Researcher: A tryptophan sits on a helix at this site on phosphoglycerate mutase, just past a loop of mixed hydrophobic and acidic residues. The target sequence is MKKIIVIRHCSATGQERDAELTTDGKNQANTLATFLLEQHPQIDHIISSPFVRAIDSIRPYALQANLPIQKDERLAERLLSDVPMDDWMQKLESTFTNIDIAFSGGESTKQAMDRAISLIEDILQLNHTTTLLVTHGNLLTLILKHFDHTIGFNEWRTLTNPDMYEITIDEQCRLKRLWEAPSK
The starting minibinder is MTQQEKKELAEELNNRLQAIVNVLKDAQSLIREMSGGENPDEGGREMVDEIEAIKQVLYRIGMKIYWAYF

Structure prediction before any mutation:
Amino acid sequence: MKKIIVIRHCSATGQERDAELTTDGKNQANTLATFLLEQHPQIDHIISSPFVRAIDSIRPYALQANLPIQKDERLAERLLSDVPMDDWMQKLESTFTNIDIAFSGGESTKQAMDRAISLIEDILQLNHTTTLLVTHGNLLTLILKHFDHTIGFNEWRTLTNPDMYEITIDEQCRLKRLWEAPSK
Amino acid sequence: MTQQEKKELAEELNNRLQAIVNVLKDAQSLIREMSGGENPDEGGREMVDEIEAIKQVLYRIGMKIYWAYF
């Protein structure tokens, strides 16, 4: 039995690779560290998107747990399009039902999902108990969709910053949302 | 506001922006009808292009809503 915990980064100032966490995002990263230390002491491996906001979301935890953060480009956010588009949200929604559609300069759902799952397949060959992955909202949803095909646009819409899911991989795969956003 | 409450307002905002885009598309269709169909004369083409520029601004706002709230 192996566990993978997938985290969507904390609140950030933008979408570029070096966009920083907001003040709220930094507070969220500290709350996240406390949660992980108390609830998931078996984490022995951390891999993050190379984007600053993803690394900084987990840095407080990594320092306290004395674990290095490994970077992997396969956890970078899904690029939907490199230009503004009419009805961006409807176009994003369509990519959950037609996984081969790619817009200008962007990735299809299949392309993004395949790269994320390639990383997970590599992890399953390693000798770790629980691996923590830090990524972005669209890609997190696509990882979940690989394990439960009914997951899609509606689940993506409900994600928070941060958000967190556990994937338990045994003879069967189970998904569990671990994060509850503050009520205020 | 909670993150979910902001998303709900952002969806309403996106719906209103899309309604504006649809009205602008209708205006472009009327201009084409008055000025030569799919190959409008220079005046019609200029008006269609100016409306197209407005639509591009709205597309950018839609993308920013997505980035900011989702």
């Amino acid at each position: 039995m192996k566990k993978i915990i997938v985290i969507r980064h904390c609140s950030a100032t933008g979408q570029e690779r070096d966009a920083e966490l907001t003040t709220d995002g930094k507070n969220q990263a500290n709350t996240l560290a406390t949660f992980l230390l108390e609830q998931h002491p078996q984490i022995d491996h951390i891999i993050s998107s190379p984007f600053v906001r993803a690394i900084d979301s987990i840095r407080p935890y990594a320092l306290q747990a004395n674990l290095p953060i490994q970077k992997d480009e396969r956890l970078a956010e899904r690029l939907l399009s490199d230009v503004p588009m009419d009805d961006w949200m409807q176009k994003l929604e369509s990519t959950f039902t037609n996984i081969d559609i790619a817009f200008s300069g962007g990735e299809s759902t299949k392309q993004a999902m395949d790269r994320a799952i390639s990383l997970i397949e590599d992890i399953l060959q390693l000798n770790h108990t629980t691996t923590l992955l830090v990524t972005h909202g669209n890609l997190l949803t696509l990882i979940l969709k690989h394990f439960d095909h009914t997951i899609g646009f509606n689940e993506w819409r409900t994600l928070t910053n941060p958000d967190m899911y556990e994937i338990t991989i045994d003879e069967q795969c189970r998904l569990k949302r671990l994060w509850e956003a503050p009520s205020k | 506001m909670t993150q979910q409450e902001k998303k709900e307002l952002a969806e309403e905002l996106n719906n209103r922006l899309q309604a504006i885009v649809n009205v602008l598309k209708d205006a472009q269709s009327l201009i084409r009808e008055m000025s030569g169909g799919e190959n409008p004369d220079e005046g019609g083409r200029e008006m269609v292009d100016e409306i197209e520029a407005i639509k591009q601004v709205l597309y950018r706002i839609g993308m920013k809503i997505y980035w900011a709230y989702f």
How do they meet?

Modeller: The binder's second helix lies against that tryptophan, Trp88, and the target loop around Pro84. Its first helix reaches the target's Asp86 and the stretch from Arg157 to Asn161. All structures and binding outcomes here are computed predictions, not measurements.

Researcher: Take binder glutamate 11 to tyrosine. Is it affinity-enhancing, affinity-reducing or neutral?

Modeller: Affinity-reducing, as predicted against the starting design. Glu11, on the first helix, forms a salt bridge with the target's Arg157. Tyrosine rests against Arg157 and Met89 but has no charge to pair. Binder Asn14 gains a hydrogen bond to target Trp88, while binder Tyr66 loses target Met89 and Leu92. The losses apparently outweigh the gains.

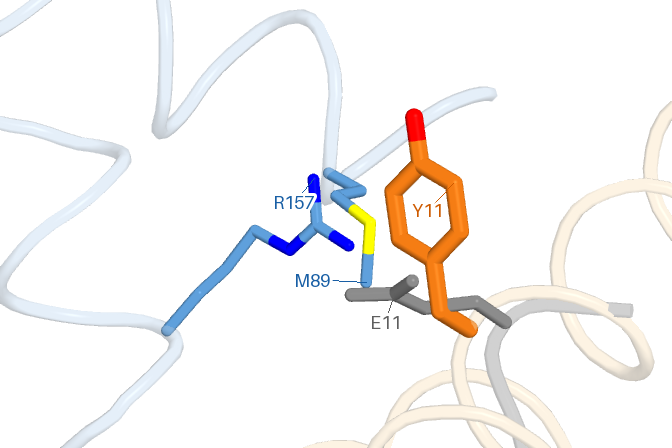
Binder glutamate 11 to tyrosine near target Met89 and Arg157, with the old side chain gray, the new one orange and target residues blue. The close-ups each come from a single predicted structure, whose polar contacts are dashed; the text goes by what most predictions agree on, which may be fewer bonds.

Researcher: Does binding survive glutamine 18 to arginine intact?

Modeller: No, it is predicted to weaken. Gln18, further along the first helix, hydrogen-bonds to the target's Asp86 and lies against Asp87. Arginine might seem suited to those acids, but it only grazes target Asp87 and Gln90, perhaps because it is too long. The starting design remains the current lead.

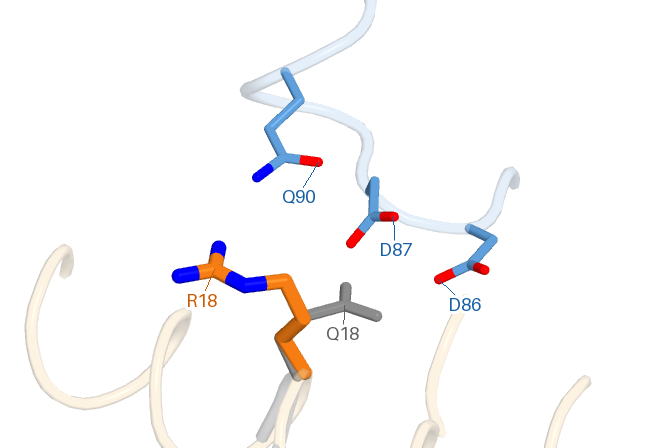
Binder glutamine 18 to arginine beside target Asp86, Asp87 and Gln90.

Researcher: Gain, loss or no change from tryptophan 67 to histidine?

Modeller: A predicted gain, and this becomes the current lead. Both residues, late in the second helix, touch the target's Gln15 and hydrogen-bond to it through the backbone. The differences lie elsewhere: binder Asn14 now hydrogen-bonds to target Trp88 and binder Glu11 meets target Met89, though binder Met63 and Tyr66 give up some packing. The smaller ring may let the helices settle differently.

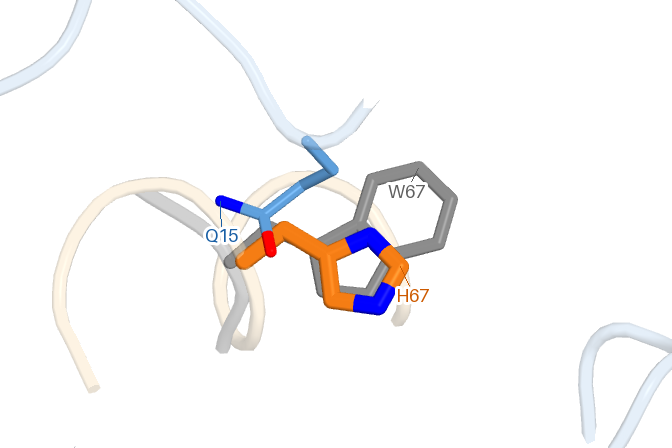
Binder tryptophan 67 to histidine beside target Gln15.

Researcher: How would you categorise lysine 6 to glutamate, valine 48 to leucine and tyrosine 59 to arginine together?

Modeller: Strongly affinity-reducing in the prediction. Positions 6 and 48 have no lasting contact with the target before or after. Arg59, on the second helix, keeps tyrosine's contacts with target Pro84, Met85 and Asp86 and adds a salt bridge to Asp86, but binder Gln18 loses its hydrogen bond there. The two may compete, although no single mutation can be blamed.

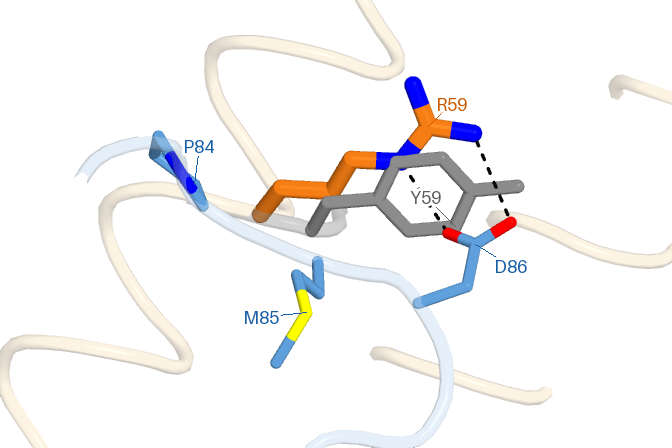
Binder tyrosine 59 to arginine against target Pro84, Met85 and Asp86.

Researcher: Is binding preserved with arginine 60 to glutamate?

Modeller: Yes, predicted binding is about the same. Either side chain leans on the target's Pro84 from the second helix, which suggests that the aliphatic stem matters more than the charged tip. The current lead keeps Arg60.

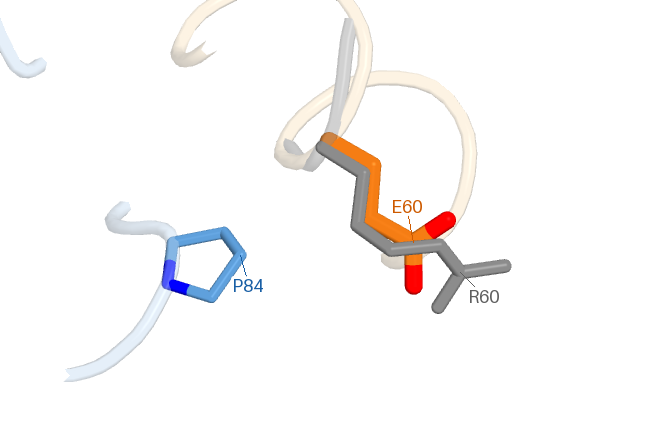
Binder arginine 60 to glutamate next to target Pro84.

Researcher: Gain, loss or no change from asparagine 14 to threonine?

Modeller: A predicted loss. Asn14, on the first helix, both touches and hydrogen-bonds to the target's Trp88. Threonine touches Trp88 and Met89 but drops the bond, probably because its hydroxyl has less reach than the amide.

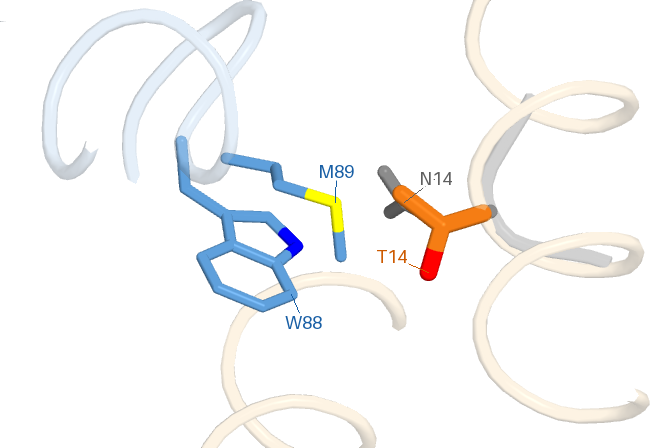
Binder asparagine 14 to threonine near target Trp88 and Met89.

Researcher: Which category fits glycine 62 to glutamine?

Modeller: Affinity-reducing, by a large predicted margin. Gly62, on the second helix, makes a backbone hydrogen bond to the target's Trp88. With glutamine there is no reliable bound structure to inspect. I infer that having no side chain lets the helix approach the indole ring closely.

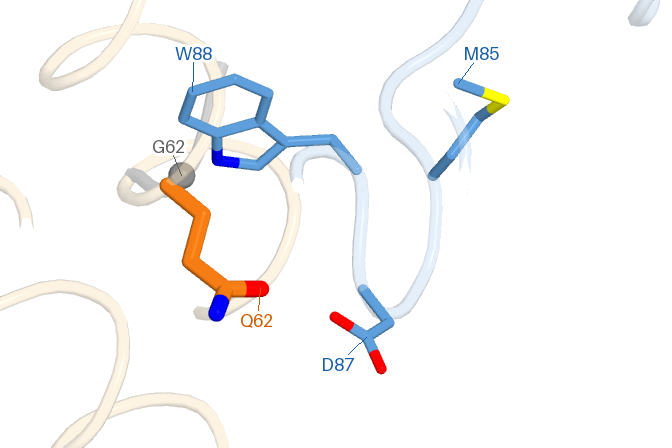
Binder glycine 62 to glutamine, overlaid on the earlier design's pose, with target Met85, Asp87 and Trp88.

Researcher: Does binding hold up after tyrosine 66 to leucine?

Modeller: No, it is predicted to weaken sharply. Tyr66, one turn past Gly62, nestles against the target's Leu80, Trp88 and Trp156. The leucine design cannot be placed with confidence. Leucine is hydrophobic, but this aromatic patch may need a longer, flatter side chain.

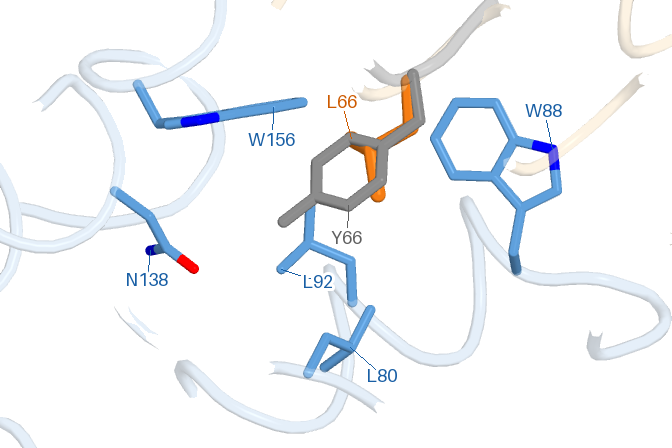
Binder tyrosine 66 to leucine among target Leu80, Trp88, Leu92, Asn138 and Trp156.

Researcher: Gain, loss or no change from arginine 60 to serine, glycine 62 to lysine and methionine 63 to tryptophan?

Modeller: A large predicted loss. In the current lead, Arg60 touches target Pro84, Met63 touches Val83 and Pro84, and Gly62 bonds to Trp88. How the new design sits is uncertain. Lys62 is a suspect, given the glutamine result, but the three effects cannot be separated.

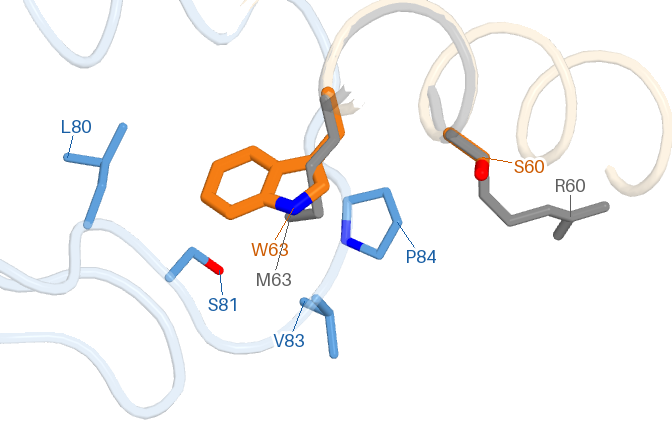
Binder methionine 63 to tryptophan and arginine 60 to serine, overlaid on the earlier design's pose, with target Leu80, Ser81, Val83 and Pro84.

Researcher: How do you classify glutamine 4 to methionine?

Modeller: Affinity-enhancing in the model, so Met4 joins His67 in the current lead. Gln4, early in the first helix, only brushes the target's Arg157 and Thr158. Methionine settles against Thr158, whose methyl group plausibly suits a flexible nonpolar partner. The gain comes despite binder Lys7 losing its hydrogen bond to the backbone of target Arg157.

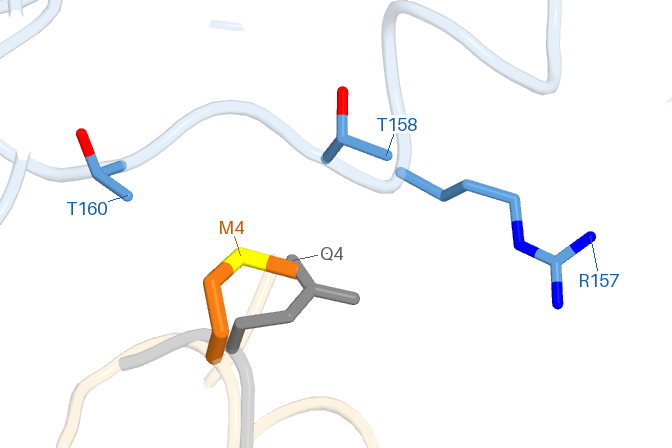
Binder glutamine 4 to methionine near target Arg157, Thr158 and Thr160.

Researcher: Does binding survive glutamate 11 to tyrosine, tyrosine 59 to phenylalanine and methionine 63 to tryptophan?

Modeller: Yes, and it is predicted to improve, so all three enter the current lead. Where Met63 touches only the target's Val83 and Pro84, the broad tryptophan ring also covers Leu80, Ser81, Met85 and Trp88. Phe59 keeps tyrosine's contacts without the hydroxyl, and Tyr11 again trades the salt bridge for packing. Binder Lys7 regains its bond to target Arg157, which binder Phe70 now touches too.

Trp63 is a tempting explanation, but the gain belongs to the set. Tyr11 fares worse alone in the starting design, so it may depend on context or simply be carried along.

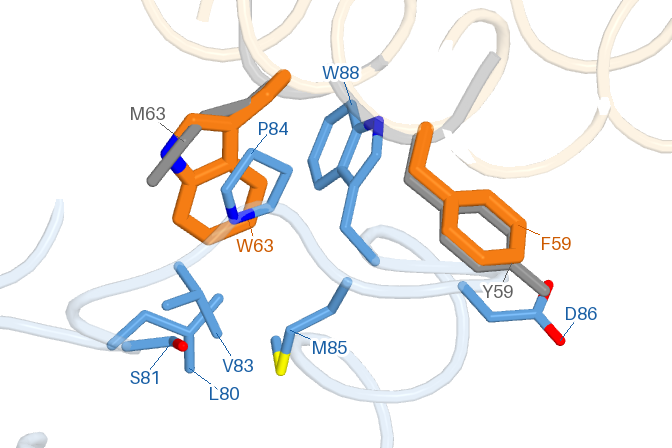
Binder methionine 63 to tryptophan and tyrosine 59 to phenylalanine with target Leu80, Ser81, Val83, Pro84, Met85, Asp86 and Trp88.

Researcher: Gain, loss or no change from lysine 7 to glutamate, phenylalanine 59 to leucine and glycine 62 to proline?

Modeller: A steep predicted loss, with no trustworthy pose. Although close to the target's like-charged Arg8, Lys7 donates hydrogen bonds to the backbone of target Arg157 and Leu159, which a glutamate side chain cannot do. Leucine removes the ring lying over target Pro84, and proline may distort the helix beside target Trp88. Any of these could contribute.

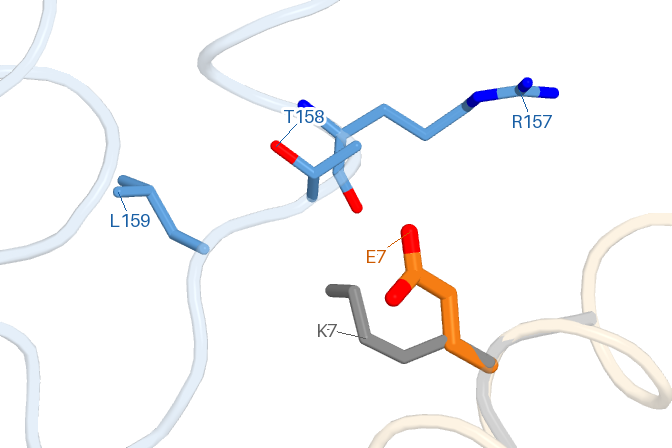
Binder lysine 7 to glutamate, overlaid on the earlier design's pose, with target Arg157, Thr158 and Leu159.

Researcher: Which category for threonine 2 to serine, phenylalanine 59 to leucine and glycine 62 to glutamine?

Modeller: Markedly affinity-reducing, as modelled. Near the binder's N-terminus, Ser2 lets go of target Ser183. Leu59 retains target Asp86 but loses Pro84 and Met85. Binder Arg60 also leaves target Pro84, and binder Trp63 leaves target Leu80. Gln62 keeps the backbone bond to target Trp88, so any harm from it may come from bulk loosening the neighbouring packing. The blame cannot be apportioned.

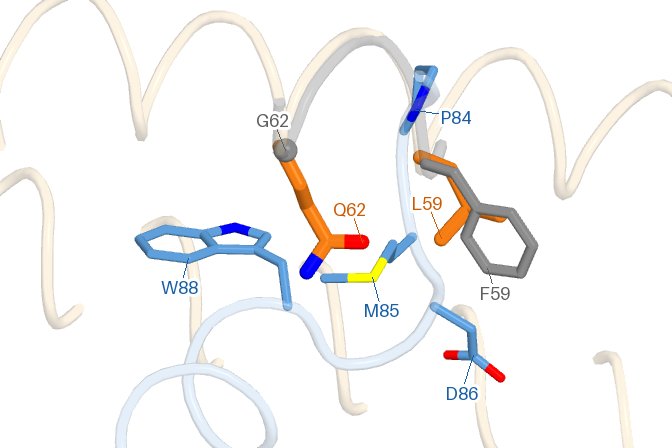
Binder phenylalanine 59 to leucine and glycine 62 to glutamine near target Pro84, Met85, Asp86 and Trp88.

Researcher: Does binding come through valine 21 to isoleucine, phenylalanine 59 to leucine and tyrosine 66 to arginine?

Modeller: No, it is predicted to weaken greatly, and the binder's placement is unresolved. Val21, on the first helix, only skims the target's Asp86. The other mutations remove rings from the target's Pro84 loop and from the patch at Trp88 and Trp156. Putting a charge in that patch is plausibly costly, though this design does not isolate it.

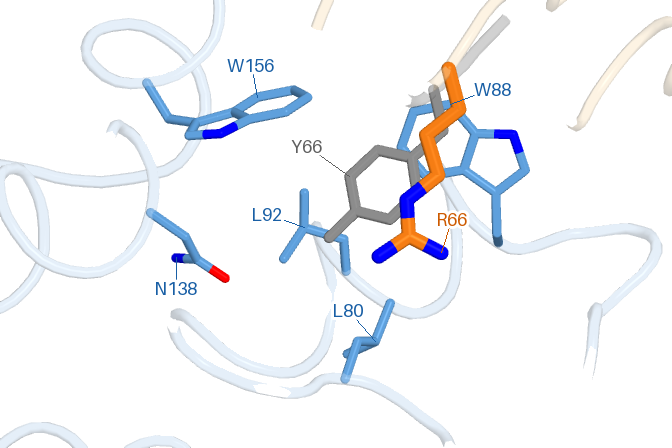
Binder tyrosine 66 to arginine among target Leu80, Trp88, Leu92, Asn138 and Trp156.

Researcher: Gain, loss or no change from tryptophan 63 to tyrosine?

Modeller: A large predicted loss. Trp63 spreads across the target's loop from Leu80 to Met85 and reaches Trp88, whereas tyrosine touches only Pro84. A new contact between binder Asn14 and target Met89 does not compensate. The size and shape of the fused rings seem to matter, beyond simply being aromatic.

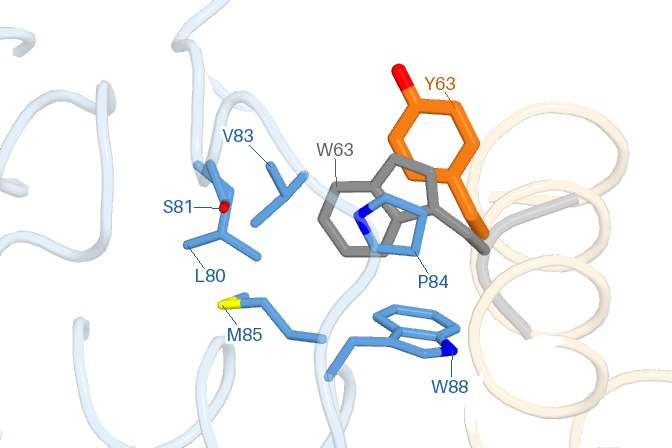
Binder tryptophan 63 to tyrosine with target Leu80, Ser81, Val83, Pro84, Met85 and Trp88.

Researcher: How would you categorise tyrosine 66 to isoleucine?

Modeller: Strongly affinity-reducing, by prediction. Isoleucine keeps the target's Trp88 and picks up Met89, but misses Leu80 and Trp156. On the first helix, binder Asn14 loses its hydrogen bond to target Trp88, and binder Lys7 loses target Arg157 and Thr158. As with leucine, a short branched side chain seems unable to span the patch.

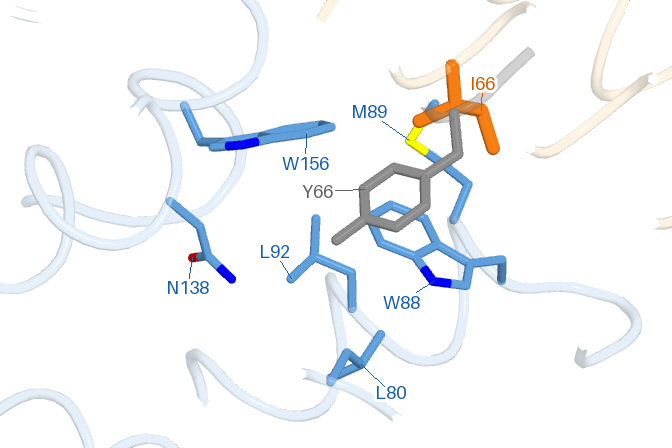
Binder tyrosine 66 to isoleucine among target Leu80, Trp88, Met89, Leu92, Asn138 and Trp156.

Researcher: Does binding survive histidine 67 to serine intact?

Modeller: No, it is predicted to weaken substantially. Serine keeps the same contacts with the target's Gln15, so those do not explain it. However, binder Trp63, one turn away, loses target Ser81, Val83 and Met85. Histidine may help position that ring, with serine too small for the job and tryptophan perhaps too bulky.

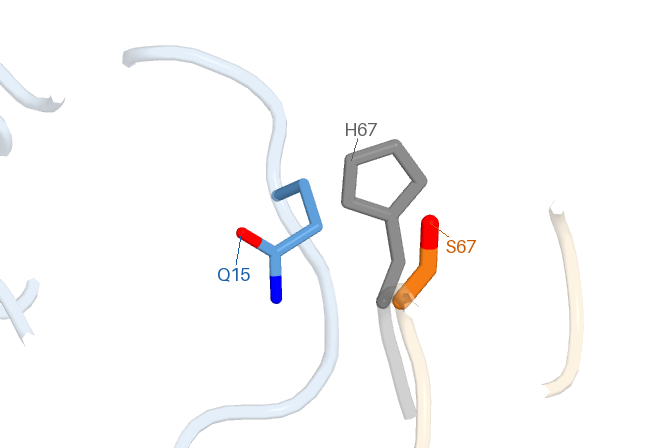
Binder histidine 67 to serine beside target Gln15.

Researcher: Which design comes out best overall?

Modeller: The one carrying Met4, Tyr11, Phe59, Trp63 and His67. It is predicted to bind far better than the starting design, with a confidently modelled interface. Its sequence is MTQMEKKELAYELNNRLQAIVNVLKDAQSLIREMSGGENPDEGGREMVDEIEAIKQVLFRIGWKIYHAYF

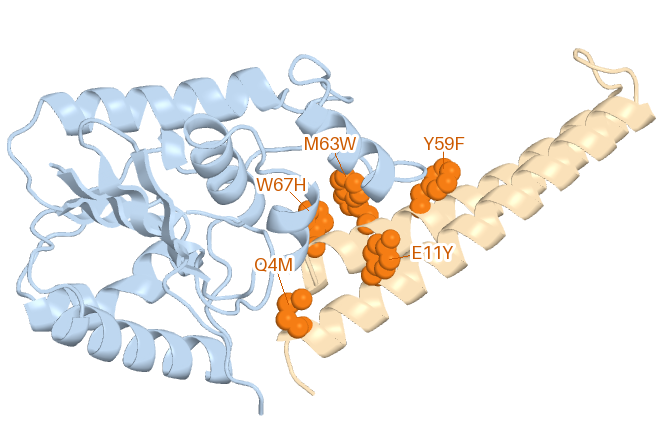
The final complex, with the target pale blue, the binder pale orange and side chains that differ from the start as orange spheres.

Researcher: So what does this target want from a binder?

Modeller: The predictions favor a second helix that fits closely around the target's Trp88 and the loop before it. On the binder, that means glycine at 62, tryptophan at 63 to cover the loop, tyrosine at 66 to reach target Leu80 and Trp156, and histidine at 67. An aromatic ring at 59 appears suitable, though that position only changes alongside others. Position 60 tolerates either charge.

On the first helix, they favor methionine at 4 against target Thr158, and amides at 14 and 18 to hydrogen-bond with target Trp88 and Asp86. The best design also keeps Lys7 against the target backbone, Lys25 paired with target Asp86, and Phe70 against target Trp88 and Trp156, though none is varied alone. Tyr11 has support only in combination.

They argue against adding a side chain at 62, shrinking the rings at 63 or 66, cutting 67 back to serine, or assuming that an arginine near the target's aspartates will help.